# Designing a minibinder for a DUF4476 domain-containing protein from Prevotellaceae

Target sequence: MPYPYDIFCLNETDFSWLYNKVKKASFDSDKYSLLEVATLGCYYTCNQCARLMELFSFSDERLKALKLMSRHIVDPENAYSIYRVFTFDSDKDKAADMMQNARRR

Starting binder: NYNFSALRKRLDKAIDEAKDEAEAKALQEIVKTEPKLSNPDRFFLGVISFERIMEPKAEAAAQ

This is the structural model for those sequences.
């Protein structure tokens, strides 16, 4: 029965700290692992999530990153910020499915 | 309030003693399951503990 007061949504300072660590990781596997461990304790806005996703070059990588974070998004009504990181409608549809599935929890 | 510095020191020591990926994952599972961690502590300790595990791997790949 989680309520907003139980969550830790990253402020700009803590987000920048995480963002720089993910950016500096040499391999995508390390980027994914950082996101996975960070998400154990934090939540994101859609804008923050999109910016982390943009650290990956390809849509399938961005979708994988989204799946790691999607259950921990505090403002899913702003999901347009996430969909805009994809060029093709099929990838936007996959992202929307992930967002819908995360909200069902 | 929870003593963040003491838990971090325990994690850092255990990470230094870990010899393989399975032990490192067990340490991160402790961070995941520790009921006394606040969410910010879990975030920072999770990231820091992973960096300690990743450091030798990243250094080897860079060489």
């Amino acid at each position: 029965m989680p309520y907003p007061y139980d969550i830790f949504c990253l402020n700009e300072t803590d987000f920048s700290w995480l963002y720089n660590k993910v950016k500096k990781a040499s391999f995508d596997s390390d980027k994914y692992s950082l996101l996975e461990v960070a998400t154990l304790g934090c939540y994101y806005t859609c804008n923050q999530c999109a910016r982390l996703m943009e650290l990956f070059s390809f849509s399938d990588e961005r979708l994988k990153a989204l799946k790691l974070m999607s259950r921990h998004i505090v403002d899913p009504e702003n999901a347009y910020s996430i969909y805009r990181v994809f060029t093709f409608d099929s990838d936007k549809d996959k992202a929307a499915d992930m967002m819908q599935n995360a909200r069902r929890r | 309030n929870y003593n963040f510095s003491a838990l971090r020191k325990r994690l850092d020591k255990a990470i230094d003693e870990a010899k393989d990926e399975a032990e490192a994952k067990a340490l991160q599972e402790i961070v995941k399951t520790e009921p006394k961690l606040s969410n910010p502590d879990r975030f920072f300790l999770g990231v820091i503990s992973f960096e300690r595990i990743m450091e030798p791997k990243a250094e080897a790949a860079a060489q």

All structures and binding outcomes described here are computed predictions rather than experimental measurements.

## Step 1: Arg42 to Val, Phe43 to Leu, Glu51 to Ala

What happens when these side chains on the binder's third helix shrink?

Prediction: The variant is predicted to bind far worse, so the starting design remains the running best. There, binder Phe43 nestles among target Phe8, Leu10, Trp17, Leu18, Ala38, Gly41 and Cys42. Arg42 rests against target Leu40 and Gly41, and Glu51 forms a salt bridge with target Lys21. The variant cannot be placed reliably on the target, and no single mutation can be blamed.

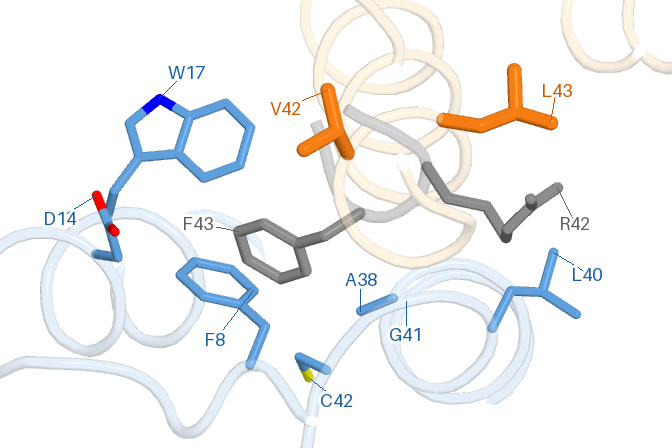
Phe43 to Leu and Arg42 to Val are overlaid on the earlier pose near target Phe8, Trp17 and Leu40, with old side chains gray, new ones orange and target residues blue. These views use one predicted model apiece and draw its polar contacts as dashes; the description keeps to bonds found in a majority of the models.

## Step 2: Lys25 to Glu, Pro40 to Val, Lys57 to Arg

How does the binder respond to replacing a proline and two lysines?

Prediction: It is predicted to bind better, and this variant becomes the running best. Val40 keeps proline's contact with target Phe8, position 25 stays off the interface, and Arg57 loses lysine's salt bridge to target Asp30. Binder Met54 gains contact with target Ala25 and Leu34, while Phe50 loses target Val37. The third helix may settle differently without the proline, though that mutation is not tested alone.

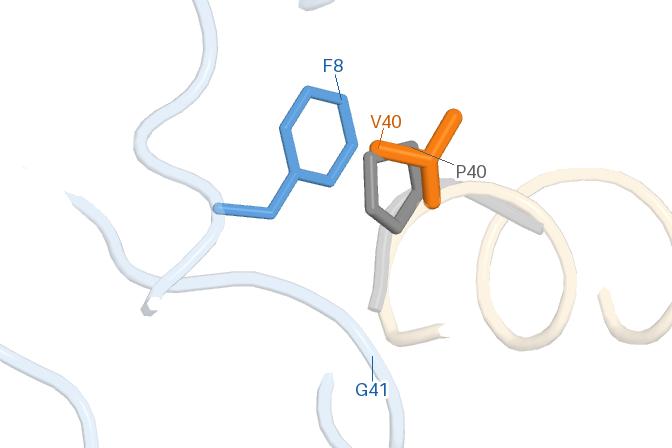
Pro40 to Val is shown beside target Phe8 and Gly41.

## Step 3: Val31 to Ile, Arg42 to Leu, Ile48 to Phe

Does more nonpolar surface suit the target here?

Prediction: Binding is predicted to be far worse, and the mutations are dropped. In the running best, Val31 grazes target Val37 and Leu40, Arg42 lies against target Leu40 and Gly41, and Ile48 meets target Trp17. New branching near Leu40 might fit poorly, but there is no dependable model of the complex to show it.

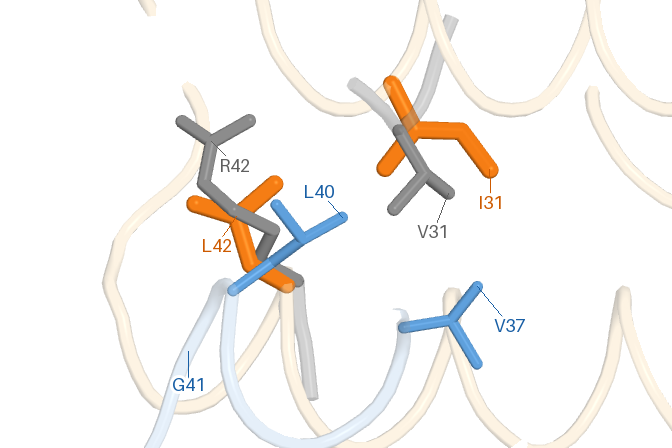
Arg42 to Leu and Val31 to Ile appear with target Val37, Leu40 and Gly41.

## Step 4: Phe43 to Met, Phe44 to Tyr, Glu51 to Pro

What follows from changing both neighboring phenylalanines and introducing a proline?

Prediction: This design is predicted to bind far worse and is set aside. Its position on the target is uncertain. Methionine lacks the ring that fills the target's hydrophobic pocket, and tyrosine adds a hydroxyl where Phe44 meets target Phe8, Asp14 and Trp17. Proline cannot form the salt bridge to target Lys21 and may also bend the helix.

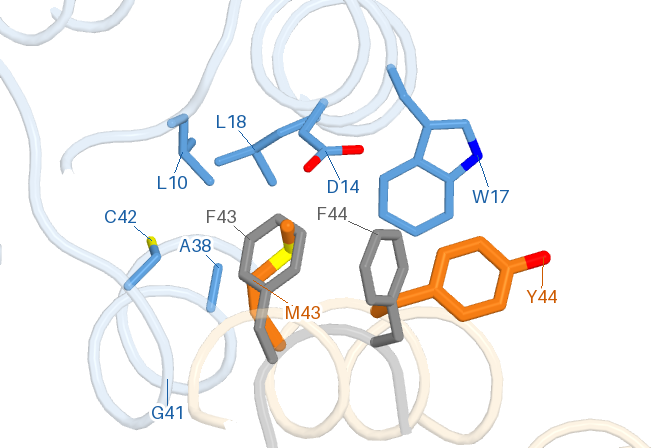
Phe43 to Met and Phe44 to Tyr are drawn near target Asp14, Trp17 and Leu18.

## Step 5: Phe44 to Tyr, Phe50 to Leu, Ala61 to Leu

How does Tyr44 fare alongside two new leucines?

Prediction: Predicted binding is about the same, so the running best stands. Tyr44 gains a hydrogen bond to target Asp14 but leaves Phe8. Leu50 keeps target Ser33 and Leu34 while trading Asp30 for Val37, and Leu61 touches target Phe27 as alanine does. The gains and losses may balance.

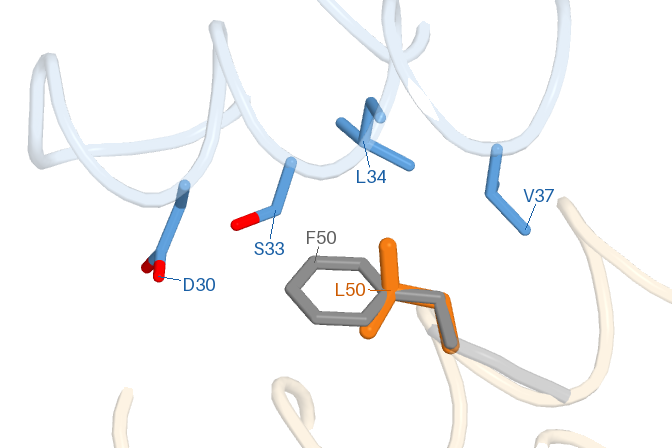
Phe50 to Leu is shown with target Asp30, Ser33, Leu34 and Val37.

## Step 6: Lys36 to Gly, Val40 to Pro, Glu51 to Asp

What if proline returns, together with a loop glycine and a shorter acid?

Prediction: The variant is predicted to bind worse and is not kept. Pro40 still touches target Phe8, Asp51 still pairs with target Lys21, and position 36 makes no lasting contact. However, binder Met54 loses target Ala25 and Leu34, reversing its gain in step 2. This hints that valine suits position 40 better than proline does.

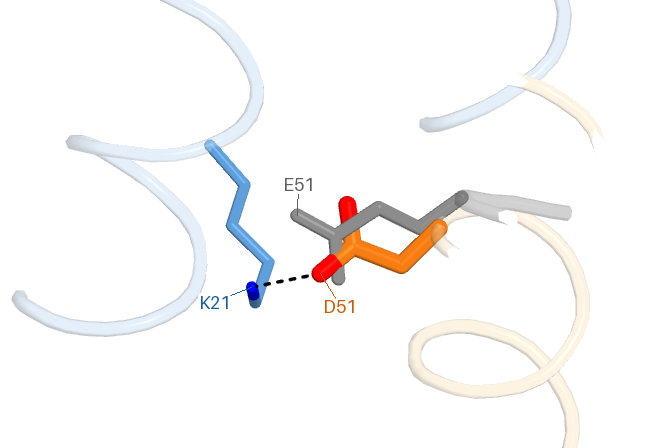
Glu51 to Asp appears opposite target Lys21.

## Step 7: Phe43 to Tyr, Phe50 to Leu, Glu51 to Ala

Can position 43 take a hydroxyl while positions 50 and 51 shrink?

Prediction: Far worse binding is predicted, leaving the running best unchanged. No reliable bound arrangement emerges. Leu50 is tolerated in step 5, so suspicion falls on the other mutations: Tyr43 may push a polar group into a nonpolar pocket, and Ala51 cannot pair with target Lys21.

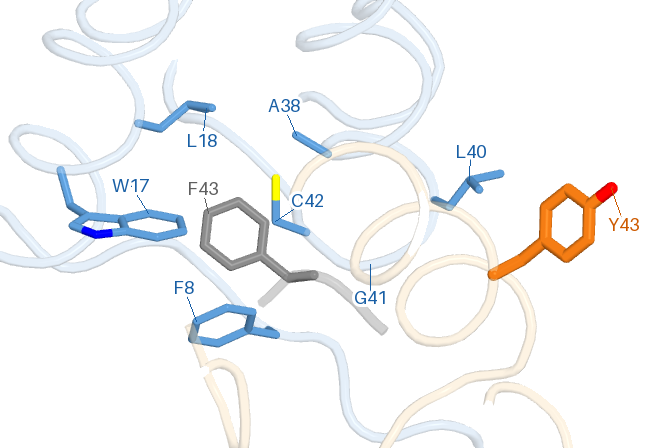
Phe43 to Tyr is superimposed on the earlier pose among target Phe8, Trp17, Leu18 and Ala38.

## Step 8: Val40 to Ala, Phe43 to Met, Ala61 to Ser

How does Met43 fare when Glu51 stays in place?

Prediction: The design is predicted to bind far worse and is discarded. The original side chains meet target Phe8, the pocket and target Phe27, respectively, but their replacements cannot be located with confidence. Since binder Glu51 is intact, losing the Phe43 ring is a likely cause, although the smaller Ala40 could contribute.

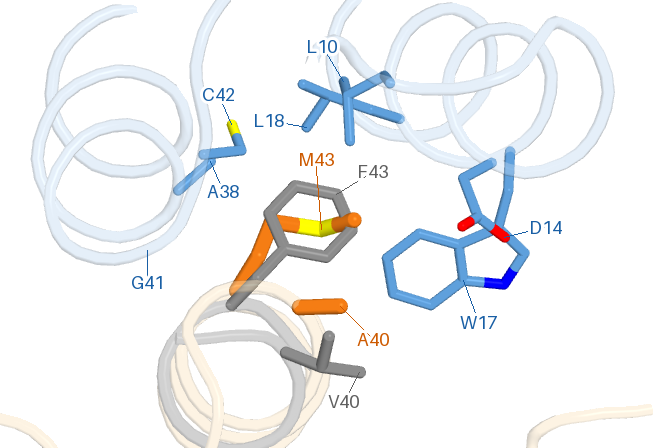
Phe43 to Met and Val40 to Ala are shown with target Leu10, Trp17, Leu18 and Cys42.

## Step 9: Arg42 to Asn, Ile48 to Leu, Ala61 to Ile

What does a short amide at position 42 do alongside two nonpolar swaps?

Prediction: This combination is predicted to bind far worse and is not carried forward. Its new contacts are uncertain. Asparagine may be too short to cover target Leu40 and Gly41 as arginine does, but the mutations facing target Trp17 and Phe27 prevent a firm assignment.

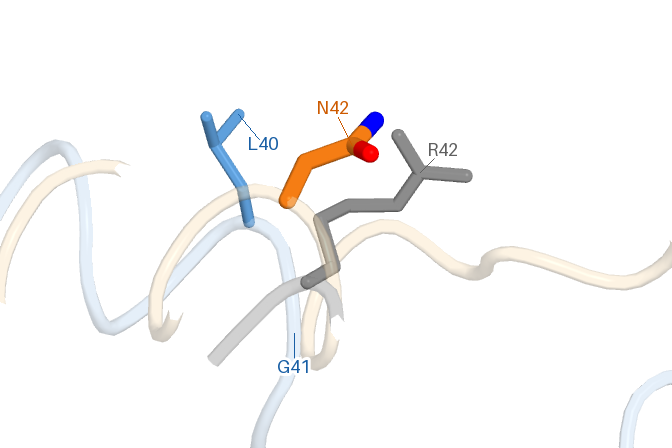
Arg42 to Asn is laid over the earlier pose beside target Leu40 and Gly41.

## Step 10: Ser38 to Ala, Ile48 to Leu, Pro56 to Leu

What happens when Leu48 comes with mutations outside the main contact surface?

Prediction: The variant is predicted to bind far better and becomes the running best. The mutated side chains explain little directly: Ala38 only brushes target Asp6, Leu48 touches target Trp17 less than isoleucine does, and position 56 stays off the interface.

Elsewhere, the backbone of binder Asn39 gains a hydrogen bond to target Asp6, and binder Gln28 and Lys32 reach target Val37, while binder Val47 and Met54 lose some contacts. Removing a helical proline and altering the loop may reseat the binder, but the credit belongs to the set.

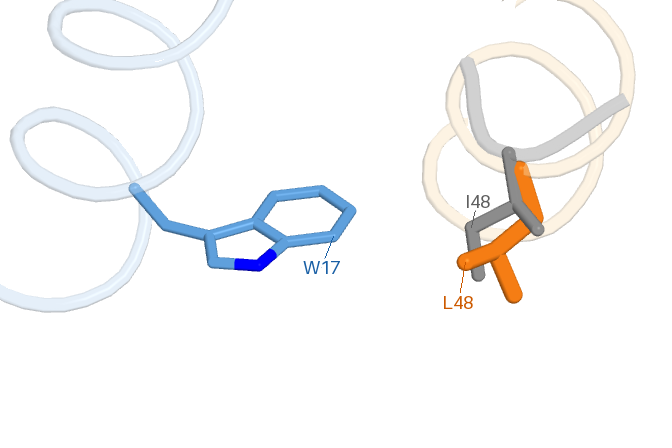
Ile48 to Leu is drawn next to target Trp17.

## Step 11: Asn1 to Gln, Lys36 to Gly, Glu51 to Asp

How do Gly36 and Asp51 behave with Val40 retained and the first residue changed?

Prediction: The design is predicted to bind about equally well, and the running best stays. Positions 1 and 36 have no stable target contact before or after, and Asp51 preserves the salt bridge to target Lys21. This points toward Pro40 as the liability in step 6, although the surrounding design differs.

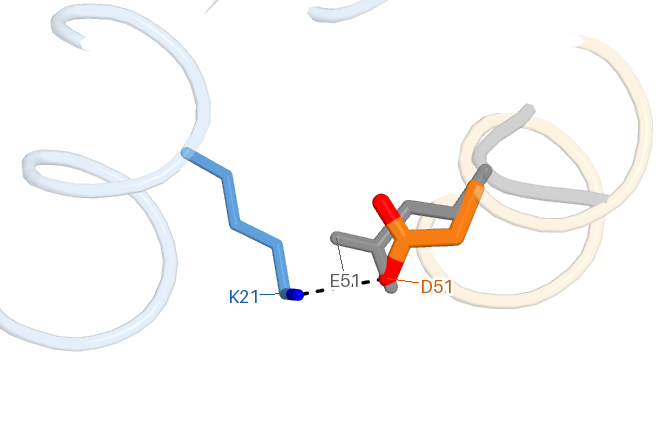
Glu51 to Asp is shown alongside target Lys21.

## Step 12: Lys32 to Thr, Phe44 to Asn, Phe50 to Tyr

Do uncharged polar groups suit these interface positions?

Prediction: Little change in binding is predicted, and the mutations are not kept. Thr32 holds target Leu40 but loses Val37, and Tyr50 holds target Asp30 and Leu34 but loses Ser33. Asn44 gives up target Phe8 and Asp14 and only skims Trp17, suggesting that the ring at position 44 is dispensable.

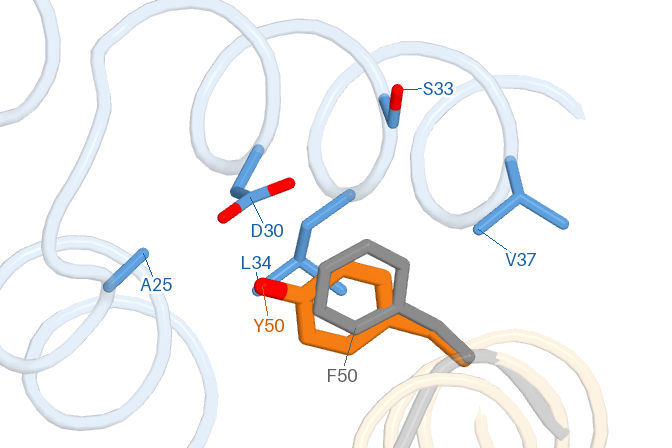
Phe50 to Tyr appears among target Asp30, Ser33, Leu34 and Val37.

## Step 13: Val40 to Glu, Val47 to Tyr, Met54 to Ala

What comes of adding an acid and a ring while trimming a methionine?

Prediction: The variant is predicted to bind worse, so the running best holds. Glu40 still touches target Phe8 but brings negative charge near target Asp14. Tyr47 adds a hydrogen bond to target Lys21, while binder Glu51 loses its salt bridge to that lysine. Ala54 no longer reaches target Asp30. Repulsion and lost contacts plausibly outweigh the new bond.

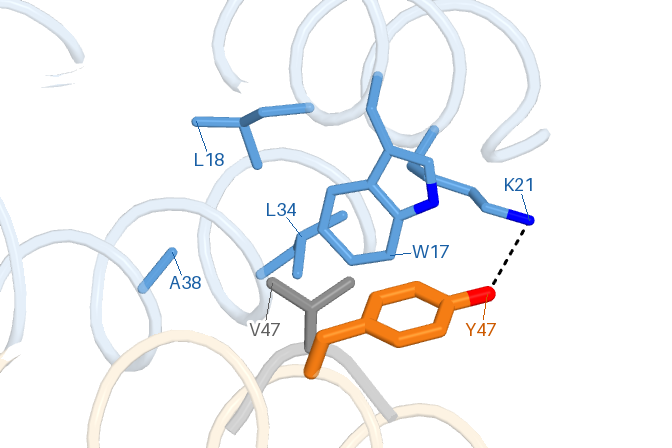
Val47 to Tyr is shown with target Trp17, Lys21 and Leu34.

## Step 14: Asn39 to Tyr, Phe44 to Glu, Met54 to Lys

How does the target receive a new ring and two new charges?

Prediction: Worse binding is predicted, and the variant is dropped. Tyr39 still lies against target Asp6 and Gly41 but loses the hydrogen bonding to Asp6. Glu44 leaves target Phe8 and sits near the like-charged Asp14. Lys54 gains a salt bridge to target Asp30, apparently too little to compensate.

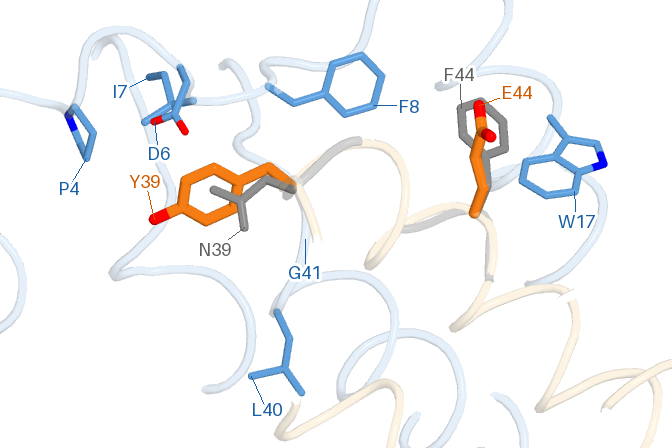
Asn39 to Tyr and Phe44 to Glu are drawn with target Asp6, Phe8, Trp17 and Gly41.

## Step 15: Val40 to Arg, Phe44 to Pro, Leu48 to Phe

What if position 40 turns positive and the ring moves from position 44 to 48?

Prediction: Binding is predicted to stay about level, and the running best is retained. Arg40 maintains contact with target Phe8. Pro44 keeps only a glancing touch on target Trp17, while Phe48 settles against that tryptophan and may make up for it.

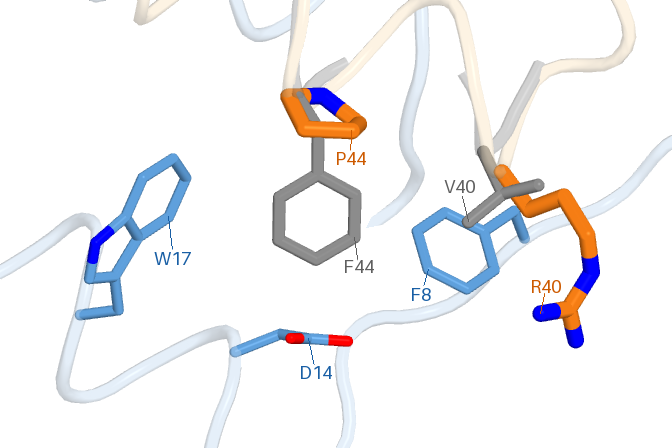
Phe44 to Pro and Val40 to Arg appear near target Phe8, Asp14 and Trp17.

## Step 16: Arg42 to Met, Phe44 to Tyr, Phe50 to Arg

Does moving a positive charge from position 42 to 50 matter, with Tyr44 added?

Prediction: This design is predicted to bind about the same and is not adopted. Met42 covers target Leu40 and Gly41 as arginine does, suggesting that a long, flexible chain matters more there than charge. Tyr44 again hydrogen-bonds to target Asp14. Arg50 lies along target Ser33, Leu34 and Val37 without forming a salt bridge to Asp30.

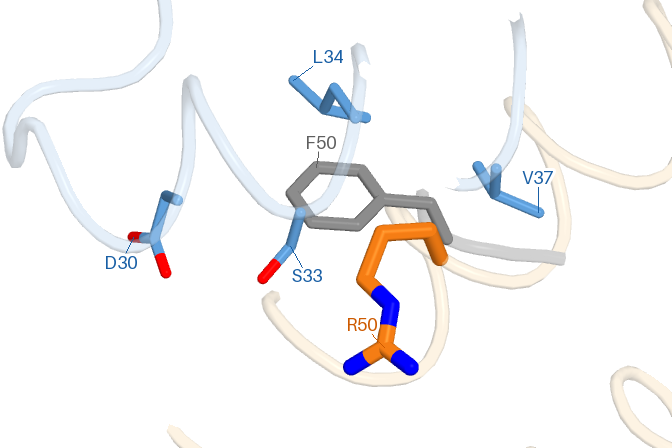
Phe50 to Arg is shown beside target Asp30, Ser33, Leu34 and Val37.

## Step 17: Asn39 to His, Phe43 to Asn, Glu51 to Gln

How do a histidine and two amides perform along the third helix?

Prediction: The variant is predicted to bind far worse and is set aside. With no trustworthy placement, the reasons are inferred. Small, polar Asn43 seems ill suited to the hydrophobic pocket, Gln51 lacks the charge that pairs with target Lys21, and His39 may disturb hydrogen bonding to target Asp6.

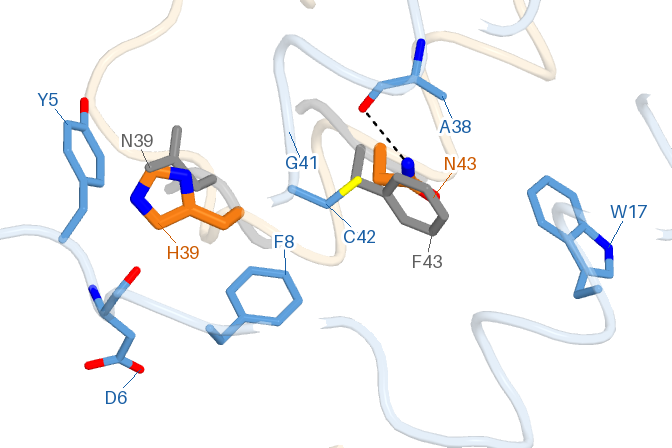
Phe43 to Asn and Asn39 to His are drawn near target Asp6, Phe8 and Trp17.

## Step 18: Phe43 to Met, Gly46 to Gln, Glu51 to Arg

What do long, flexible side chains do at these positions?

Prediction: Binding is predicted to be far worse, and the running best is unchanged. The new contacts cannot be established. Besides removing the Phe43 ring, the mutations add bulk where Gly46 grazes target Val37 and put a positive charge opposite target Lys21. Any of these could contribute.

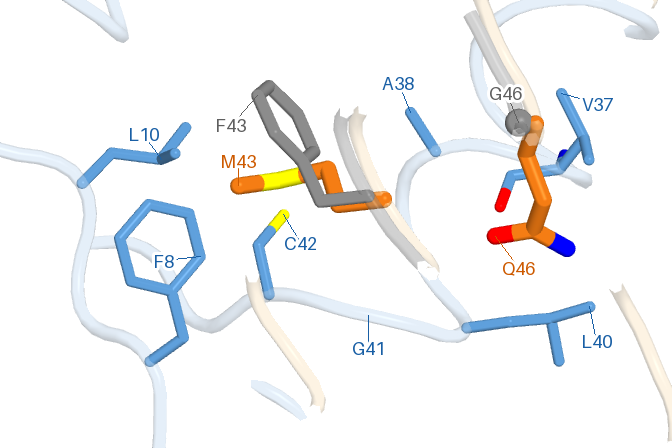
Phe43 to Met and Gly46 to Gln are overlaid on the earlier pose near target Phe8, Val37 and Ala38.

## The overall best design

The design from step 10 is the overall best and is predicted to bind far better than the start, with a confidently modelled interface. It carries Lys25 to Glu, Ser38 to Ala, Pro40 to Val, Ile48 to Leu, Pro56 to Leu and Lys57 to Arg.

Final binder: NYNFSALRKRLDKAIDEAKDEAEAEALQEIVKTEPKLANVDRFFLGVLSFERIMELRAEAAAQ

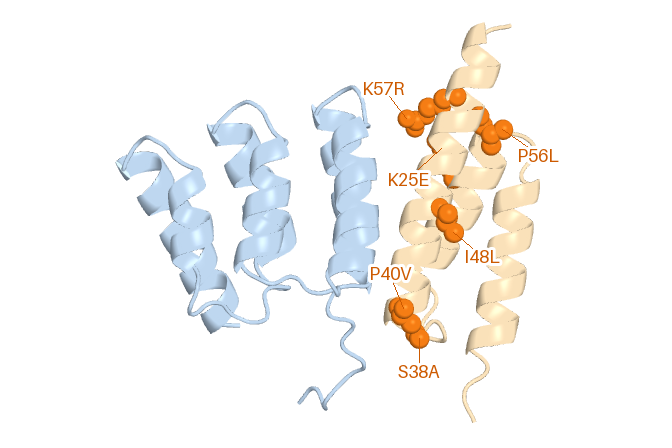
The final complex shows the target in pale blue and the binder in pale orange, with side chains that differ from the start as orange spheres.

## What this target wants from a binder

The predictions favor a helix that places Phe43 in the hydrophobic pocket around target Phe8, Trp17 and Leu18. Every variant replacing it is predicted to bind far worse, although each also carries other mutations.

Around that anchor, they favor Asn39 for hydrogen bonding to target Asp6, and a long arginine or methionine at position 42 over target Leu40. They also favor compact Val47 against target Trp17 and Leu34, an acid at position 51 for target Lys21, and Met54 reaching target Asp30. Binder positions 44 and 50 appear more permissive: the first tolerates tyrosine, asparagine or proline, and the second leucine, tyrosine or arginine.

The predictions argue against acids at binder positions 40 and 44, near target Asp14, and against shorter side chains at position 42. Both predicted improvements include removing a proline from the third helix, at position 40 or 56, and both preserve Asn39, Arg42, Phe43 and Glu51. This suggests keeping the central contacts while adjusting the structure that presents them.